# Shaping a nanobody against a bacterial sulfurtransferase

The surface that this nanobody covered on its target, a bacterial sulfurtransferase, had two parts. One was a helical stretch near the N terminus, where aromatic and aliphatic side chains gave way to lysines. The other was a neighbouring patch of loops with short stretches of helix and strand.

Target sequence: MGFWDFIFGAKKRQIQLFLENDAVILDVRTKKEFDAGAIPNSVHVPLQDLHNHIDKLKAMNTAFVVCCEAGVRASKAVKFLNINNIEATNGGGWHSLAKNYNLMN

Starting nanobody sequence: EVQLVESGGGLVQPGRSLTLSCAASGFTDDNYGMGWYRQAPGKQRELVAAMFGTITAYADSVKGRFTISRDNAKNSIYLQMNSLRPEDTALYYCAARRDGSEELYWGQGTQVTVSS

Computed backbone of the complex, before any changes:
Amino acid sequence: MGFWDFIFGAKKRQIQLFLENDAVILDVRTKKEFDAGAIPNSVHVPLQDLHNHIDKLKAMNTAFVVCCEAGVRASKAVKFLNINNIEATNGGGWHSLAKNYNLMN
Amino acid sequence: EVQLVESGGGLVQPGRSLTLSCAASGFTDDNYGMGWYRQAPGKQRELVAAMFGTITAYADSVKGRFTISRDNAKNSIYLQMNSLRPEDTALYYCAARRDGSEELYWGQGTQVTVSS
């Protein structure tokens, strides 16, 4: 048992806490990617459009678990949301997020 | 193929600072943690610091002096080492590990020597 088990477990618990507190999945992929398959009930705002939707996202009064294809765009989105006082965490790639937290059922 | 390339090692005086860098390539997503190990001559390799996303962990011997950070745009991690001591002298290795796997990927190492 070491640092790796701790940090992987801590990240998983962080995402679980967001979801337990009714965080919304925010998918920041392109429209084409989203239309080809996505987590049910997720909110779709492509990363390049995110700045235009800040007031709308704030009005939802919720935290977000942000996803994309592989996690990189989600990381950028989380930084931008946090600067704008919107609570968000990086959920990584949407396939992994859906599988690991049983979000397709 | 996963590759990790360290840089930034060198000779420094006690009490000074040094920043190590590790560039990663060959990963297809961000579902991996990264960290730093060190090995002094005649000693076993030990984990110094690791991170996954924004979650970090440190060995007790470096807490408060070393800081690990990540730049996802450059696919790189860094180790800021402050208040260096002679006992920090070691070959420092970048390492990566996927969540759910016990396999570690290793860099070649970069030497840090803290001496008067």

All structures and binding outcomes here were computed, and no experiment supports them. Residues are numbered sequentially along each chain, not by an antibody convention. Each variant was built from the best design so far and compared with it.

In the starting model, the binder's A50, R97 and L104 surrounded target W4, to which its framework residue Y37 made a hydrogen bond. Binder L47 and A59 lay against target F3, while F52 and I55 of CDR2 followed the helix from target I7 to K11. In CDR1, D29 and D30 rested on the target loop at A70 and G71.

## Around the aromatic end of the helix

The first variant combined M51→V and Y58→Q in CDR2, and predicted binding was essentially unchanged. Binder M51 had only grazed target I7, as Y58 had grazed target F3, and the new side chains did the same. Such marginal positions apparently had room for a smaller or more polar residue. The starting design stayed in place.

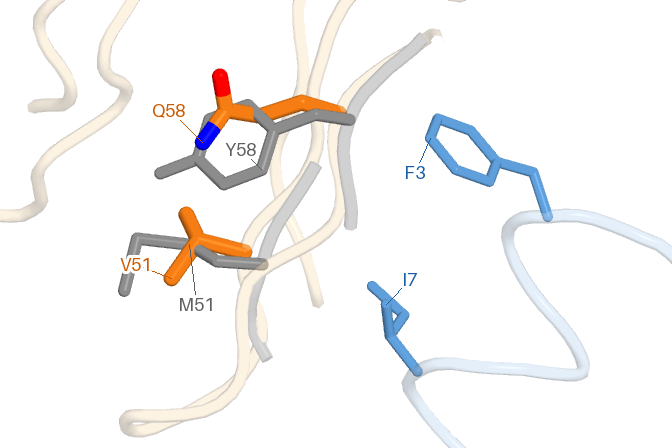
M51→V and Y58→Q near target F3 and I7, with old side chains in gray, new ones in orange and target residues in blue. In every panel, a dashed line is a polar contact in that particular model; only those that persist from model to model count as bonds in the text.

With D99→E in CDR3, predicted affinity stayed about level, and the replacement was not kept. Both acids lay against target F8. Glutamate preserves the charge and adds a methylene group, and the extra reach found no new partner.

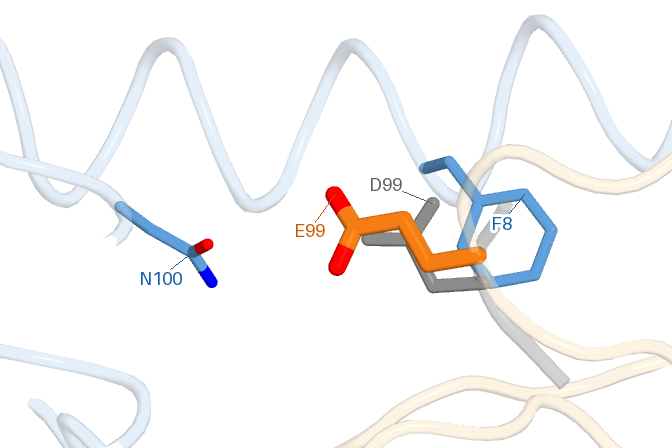
D99→E, shown with target F8 and N100.

The CDR2 replacement A50→S left the modelled interface much as it was. Serine sat against target W4, just as alanine had. The two are close in size, and the added hydroxyl seemed to bring neither benefit nor penalty beside the indole ring. Alanine was retained.

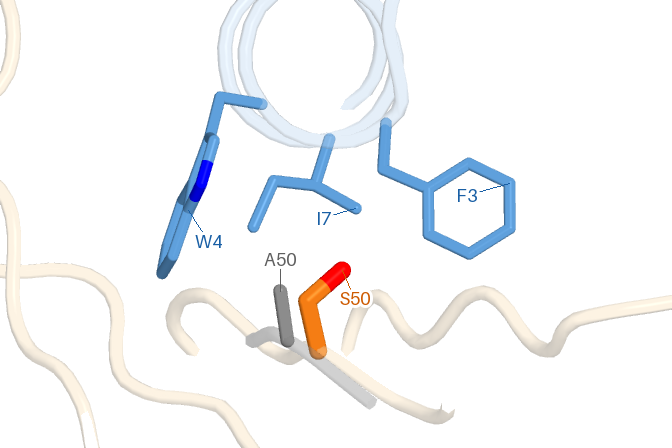
A50→S among target F3, W4 and I7.

M34→I in CDR1, M51→W in CDR2 and D99→W in CDR3 were made together, and predicted binding was reduced. Beforehand, binder M34 and M51 had only brushed target W4 and I7, respectively, while D99 had met target F8. The variant could not be placed reliably on the target and was dropped. Positions 34 and 51 usually face into a nanobody's core, so altered packing there may have disturbed the loops, but none of the three replacements could be singled out.

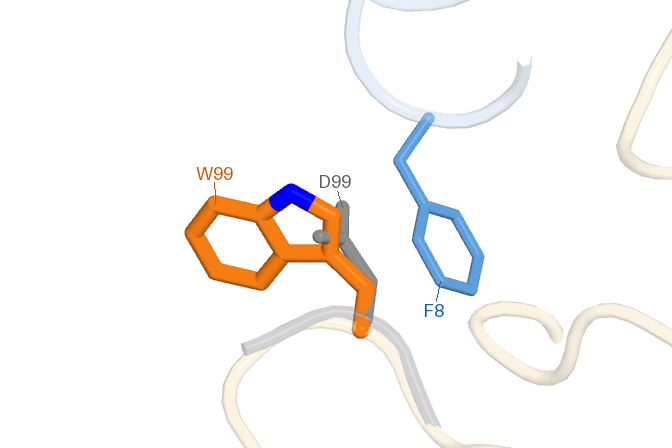
D99→W beside target F8, with the variant superimposed on the earlier design's pose.

Pairing A57→N in CDR2 with D99→E produced a near tie in the prediction. Binder A57 had touched target F6, and asparagine reached target F3 and I7 as well, while E99 kept the contact with target F8. A polar amide is a modest partner for these hydrophobic side chains, and the wider contact brought no evident gain. Neither replacement was carried forward.

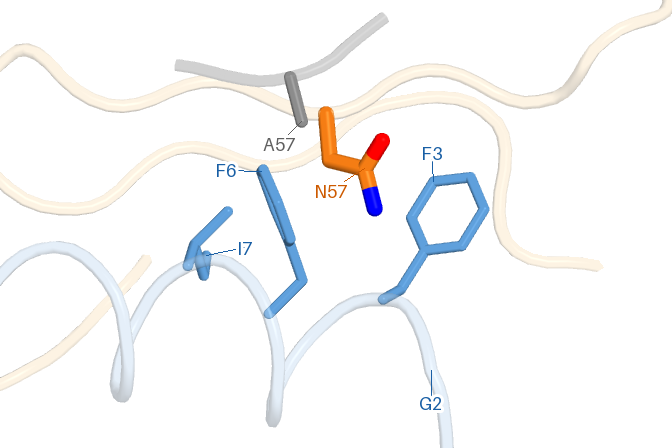
A57→N with target G2, F3, F6 and I7.

The modelled interface deteriorated when G33→P in CDR1 was combined with R97→K in CDR3. Binder R97 had lain against target W4 and F8, with G33 at the fringe of the same rings. No dependable pose emerged for the variant, which was set aside. Proline restricts the backbone, and lysine lacks the flat guanidinium group that suits arginine to aromatic faces, so either change could have been responsible.

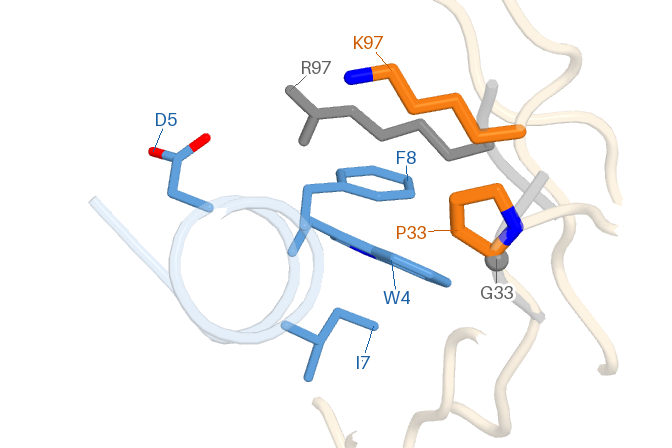
R97→K and G33→P near target W4, D5, I7 and F8, with the variant overlaid on the earlier design's pose.

A57→L made no appreciable difference to predicted affinity. Like asparagine, leucine extended the contact from target F6 to F3 and I7, although binder A59 lost its contact with target F3. Since polar and hydrophobic replacements fared alike, position 57 probably contributed little. The starting sequence remained the best design so far.

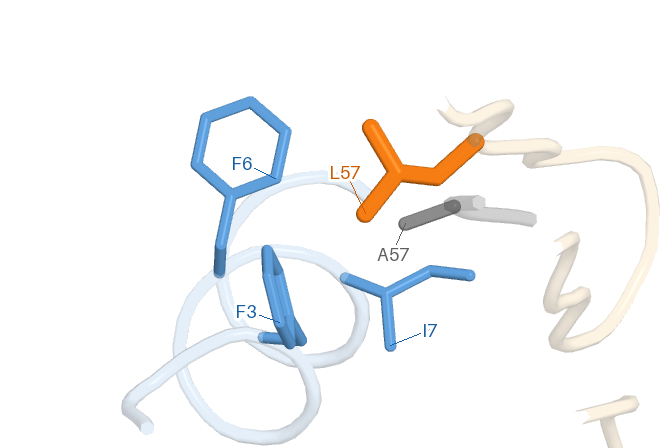
A57→L alongside target F3, F6 and I7.

## Along the helix and across to the loops

The variant with Y58→I in CDR2 and D99→F in CDR3 came out ahead in the prediction. Position 58 still only skimmed target F3. At position 99, where aspartate had met only target F8, phenylalanine also reached target K11, K12 and I15. The binder shifted: its D29 gained contact and a hydrogen bond with target S75, its N31 met target N90, and its I55 left target A10.

An aromatic ring can cover both hydrophobic residues and the aliphatic stems of lysines, which offered a plausible explanation, though neither replacement was tested alone. Both were carried forward in the new best design so far.

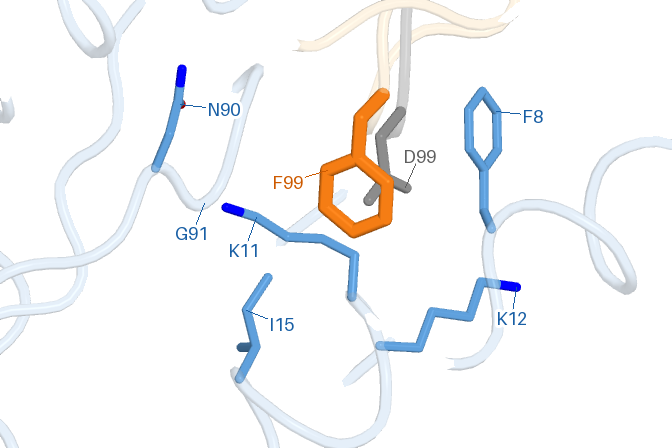
D99→F with target F8, K11, K12 and I15, the earlier binder being superimposed on the variant's pose.

On this background, D30→W in CDR1 sharply decreased predicted affinity. In the shifted pose, binder D30 had no consistent target partner, and the tryptophan variant had no trustworthy placement. Loss of a D30 contact therefore could not explain the result, although the large ring may have been hard to accommodate in this arrangement. Aspartate stayed.

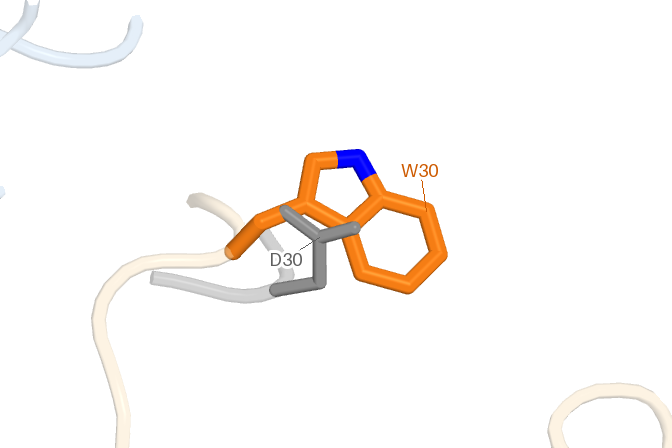
D30→W with the variant overlaid on the earlier design's pose and no target residue near enough to draw.

F52→D in CDR2, together with R97→I and S101→N in CDR3, greatly reduced predicted binding. Binder F52 had covered target I7, F8 and K11, and R97 had covered target W4 and F8, whereas S101 had only glanced against target A70 and S96. The variant's position was uncertain, and it was discarded. Putting a carboxylate against hydrophobic helix residues while shortening residue 97 probably removed central packing, but the separate costs were unknown.

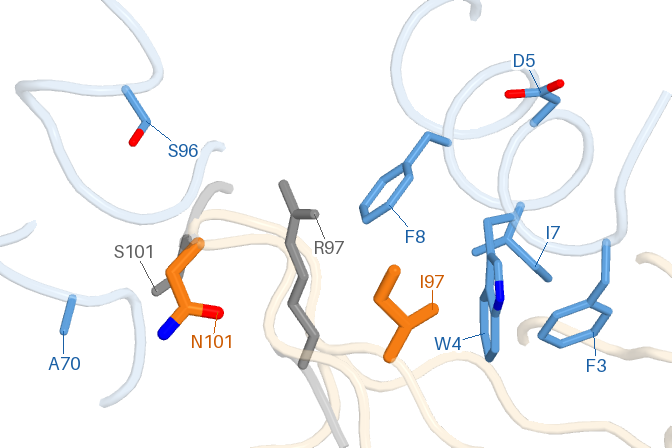
R97→I and S101→N, with target residues including W4, F8, A70 and S96.

Another variant carried I55→F in CDR2 with R97→W and G100→K in CDR3, and it fell far behind in the prediction. In the best design so far, binder I55 touched target F6 and I7, and R97 touched target W4 and F8. The backbone of binder G100 formed hydrogen bonds to target S96 and to the backbone of target G93. No reliable pose showed what became of these contacts. The larger rings may have crowded the helix, or lysine may have prevented the close approach that glycine allowed. None of the three was kept.

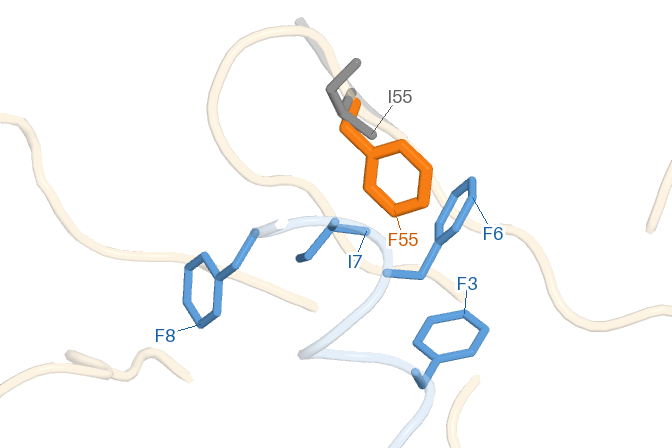
I55→F near target F3, F6, I7 and F8, with the variant placed on the earlier design's pose.

When A50→I and G53→D in CDR2 were combined with F99→D in CDR3, predicted affinity increased. Binder A50 had touched only target W4, but isoleucine spanned target F3, W4 and I7. Binder G53 had lacked a steady partner, whereas aspartate lay against target K11 and formed a salt bridge with it. Position 99, restored to its starting residue, kept its packing against target F8 and gave up the rest.

The pose shifted again. Binder D29 and D30 returned to target A70 and G71, and binder I55 regained target K11, while the contacts of D29 with target S75 and of N31 with target N90 disappeared. Fuller hydrophobic packing and a complementary charge may together have outweighed the loss of the phenylalanine, although their shares could not be separated. This variant became the best design so far.

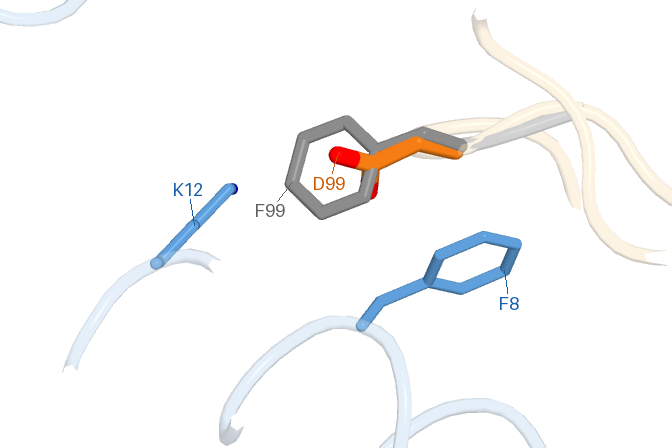
F99→D beside target F8 and K12, with the earlier binder overlaid on the variant's pose.

Predicted binding was about the same after I55→L in CDR2. Both isomers lay against target I7, A10 and K11, suggesting that the exact branching mattered little. A hydrogen bond from binder N72 to target S75 was lost without evident cost. Isoleucine was retained.

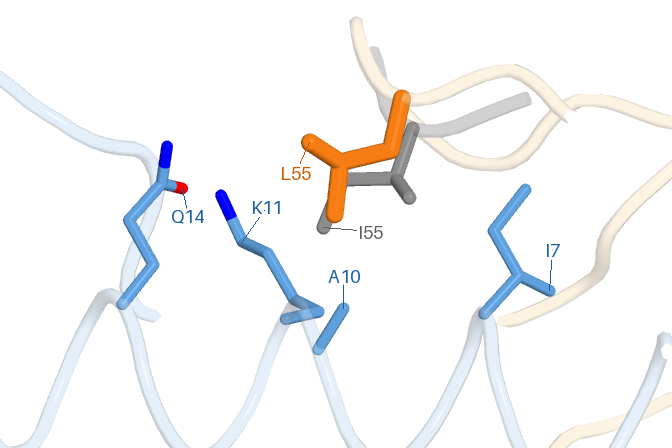
I55→L with target I7, A10, K11 and Q14.

## The loop patch and the helix face beside it

D30→W was tried again on the current background, and the modelled interface improved. Here binder D30 had touched target G71 and made a backbone-to-backbone hydrogen bond with target A70. Tryptophan preserved both interactions, added packing against target K11, N90 and G92, and formed a hydrogen bond to target S75. Binder D29 lost its contact with target A70, and binder N72 its hydrogen bond to target S75.

The indole thus bridged the helix and the loop patch, and W30 was carried forward. The same replacement had been strongly disfavored in a design that differed at positions 50, 53 and 99. A likely reason for the contrast was the pose, which now held residue 30 against the target before it was enlarged.

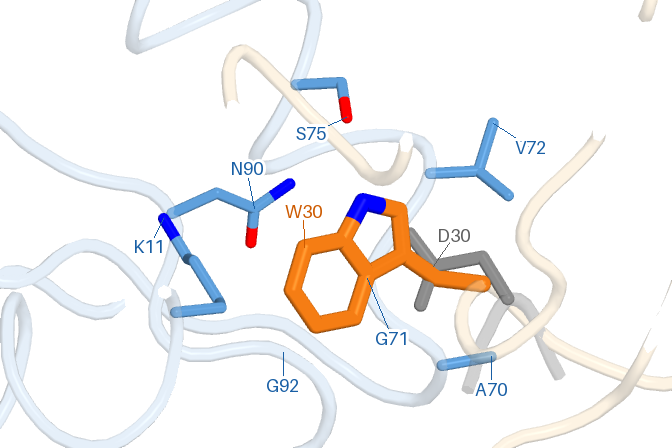
D30→W among target K11, A70, G71, S75, N90 and G92.

The CDR2 replacement I55→R caused a large decrease in predicted affinity and was rejected. Isoleucine had covered target I7, A10 and K11, and the arginine variant could not be positioned with confidence. Given that leucine had been tolerated, the site seemed to favor a compact aliphatic group over a long, positively charged one beside a target lysine.

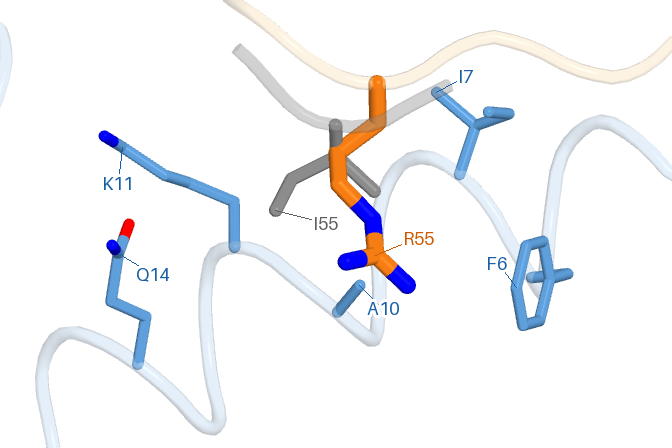
I55→R near target F6, I7, A10, K11 and Q14.

R97→S in CDR3 came out behind in the prediction. Arginine had lain against target W4 and F8 and formed a salt bridge with target D5, whereas serine kept only the W4 contact. Elsewhere, binder W30 lost target K11, and binder N72 regained its hydrogen bond to target S75. This variant isolated position 97, previously changed only in combinations, and suggested that arginine's reach and charge suited the site. R97 was kept.

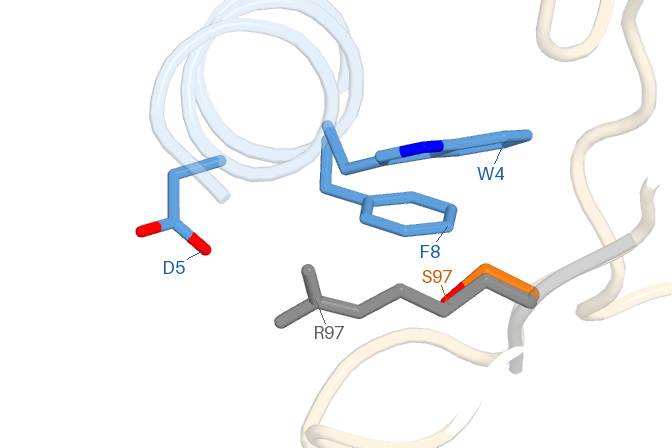
R97→S with target W4, D5 and F8.

With W30→L in CDR1, predicted binding held roughly steady. Leucine kept the backbone hydrogen bond to target A70 and touched target G71 and V72, giving up the indole's other contacts. Binder D29 regained target A70, while binder D99 lost a salt bridge with target K12. Tryptophan's particular interactions therefore seemed dispensable, and a sizeable hydrophobic residue against the loop may have been enough in this pose. W30 remained in the best design so far.

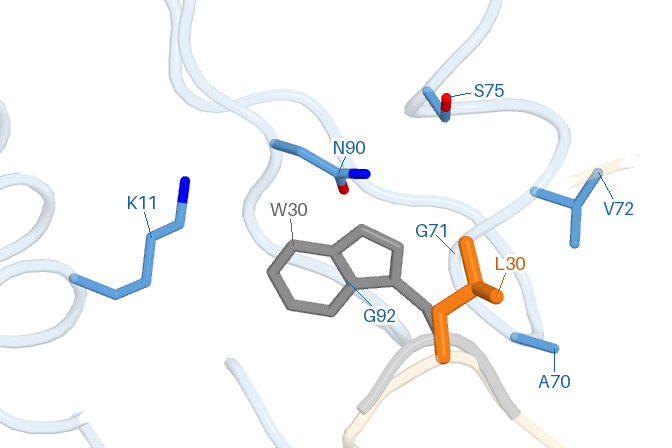
W30→L, shown with target residues including K11, A70, G71, V72 and S75.

After G33→M in CDR1, the modelled interface deteriorated severely. Glycine had scarcely reached target W4 and F8, whereas methionine pressed against both and against target I7. Binder Y37 and A95 gained packing with target W4, and binder N72 a hydrogen bond to target S75. However, binder F52 lost target I7, and binder R97 lost target F8. Methionine appeared to wedge into an occupied space, disrupting contacts worth more than those it added. Glycine was retained.

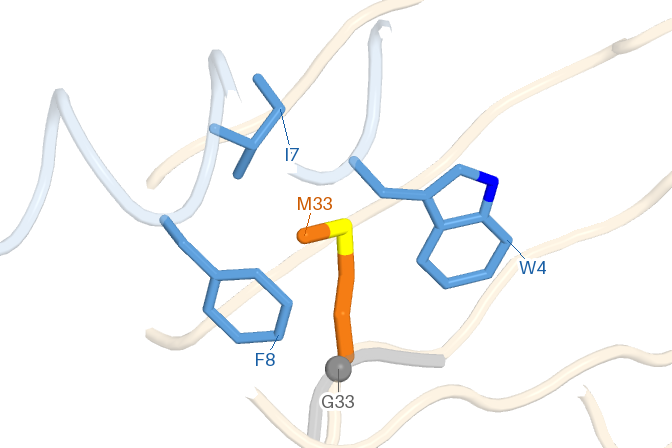
G33→M beside target W4, I7 and F8.

## The interface as a whole

The best design overall was the variant in which D30→W was added to I50, D53 and I58. It differed from the start by D30→W, A50→I, G53→D and Y58→I, with position 99 back at aspartate. Its predicted binding was greatly improved over the start, and its interface was modelled with confidence.

Final nanobody sequence: EVQLVESGGGLVQPGRSLTLSCAASGFTDWNYGMGWYRQAPGKQRELVAIMFDTITAIADSVKGRFTISRDNAKNSIYLQMNSLRPEDTALYYCAARRDGSEELYWGQGTQVTVSS

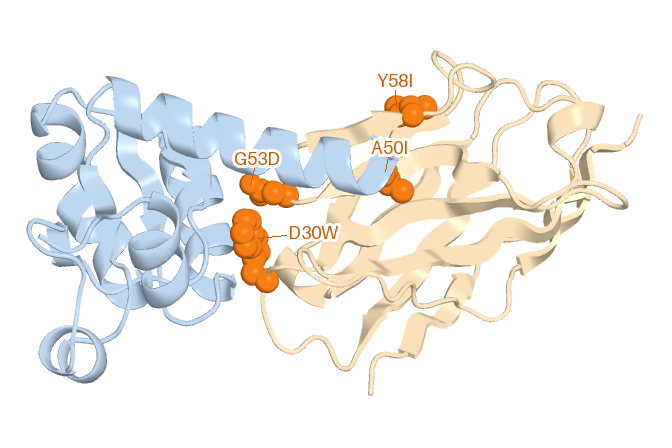
The whole final complex, with the target in pale blue, the binder in pale orange and the side chains that differ from the start as orange spheres.

The predictions favored a hydrophobic cover for the target helix. Binder L47, I50 and L104 lay around target F3 and W4, with Y37 supplying a hydrogen bond to the latter. An aromatic F52 and an aliphatic isoleucine or leucine at binder position 55 continued the cover toward target K11. Complementary charges bordered it: binder R97 paired with target D5, binder D53 with target K11, and binder D99 with target K12, although this last pairing appeared less important. At the loop patch, tryptophan or leucine suited binder position 30, with tryptophan favored only in the design that already held that position against the target.

The predictions disfavored a bulky residue in place of binder G33, arginine at position 55 and a short side chain at position 97. An acid at position 52 was also suspect, though it was tried only in combination. Extra contacts at position 57 brought no predicted gain, and added bulk was expected to help only where it left the central packing on target W4, I7 and F8 intact.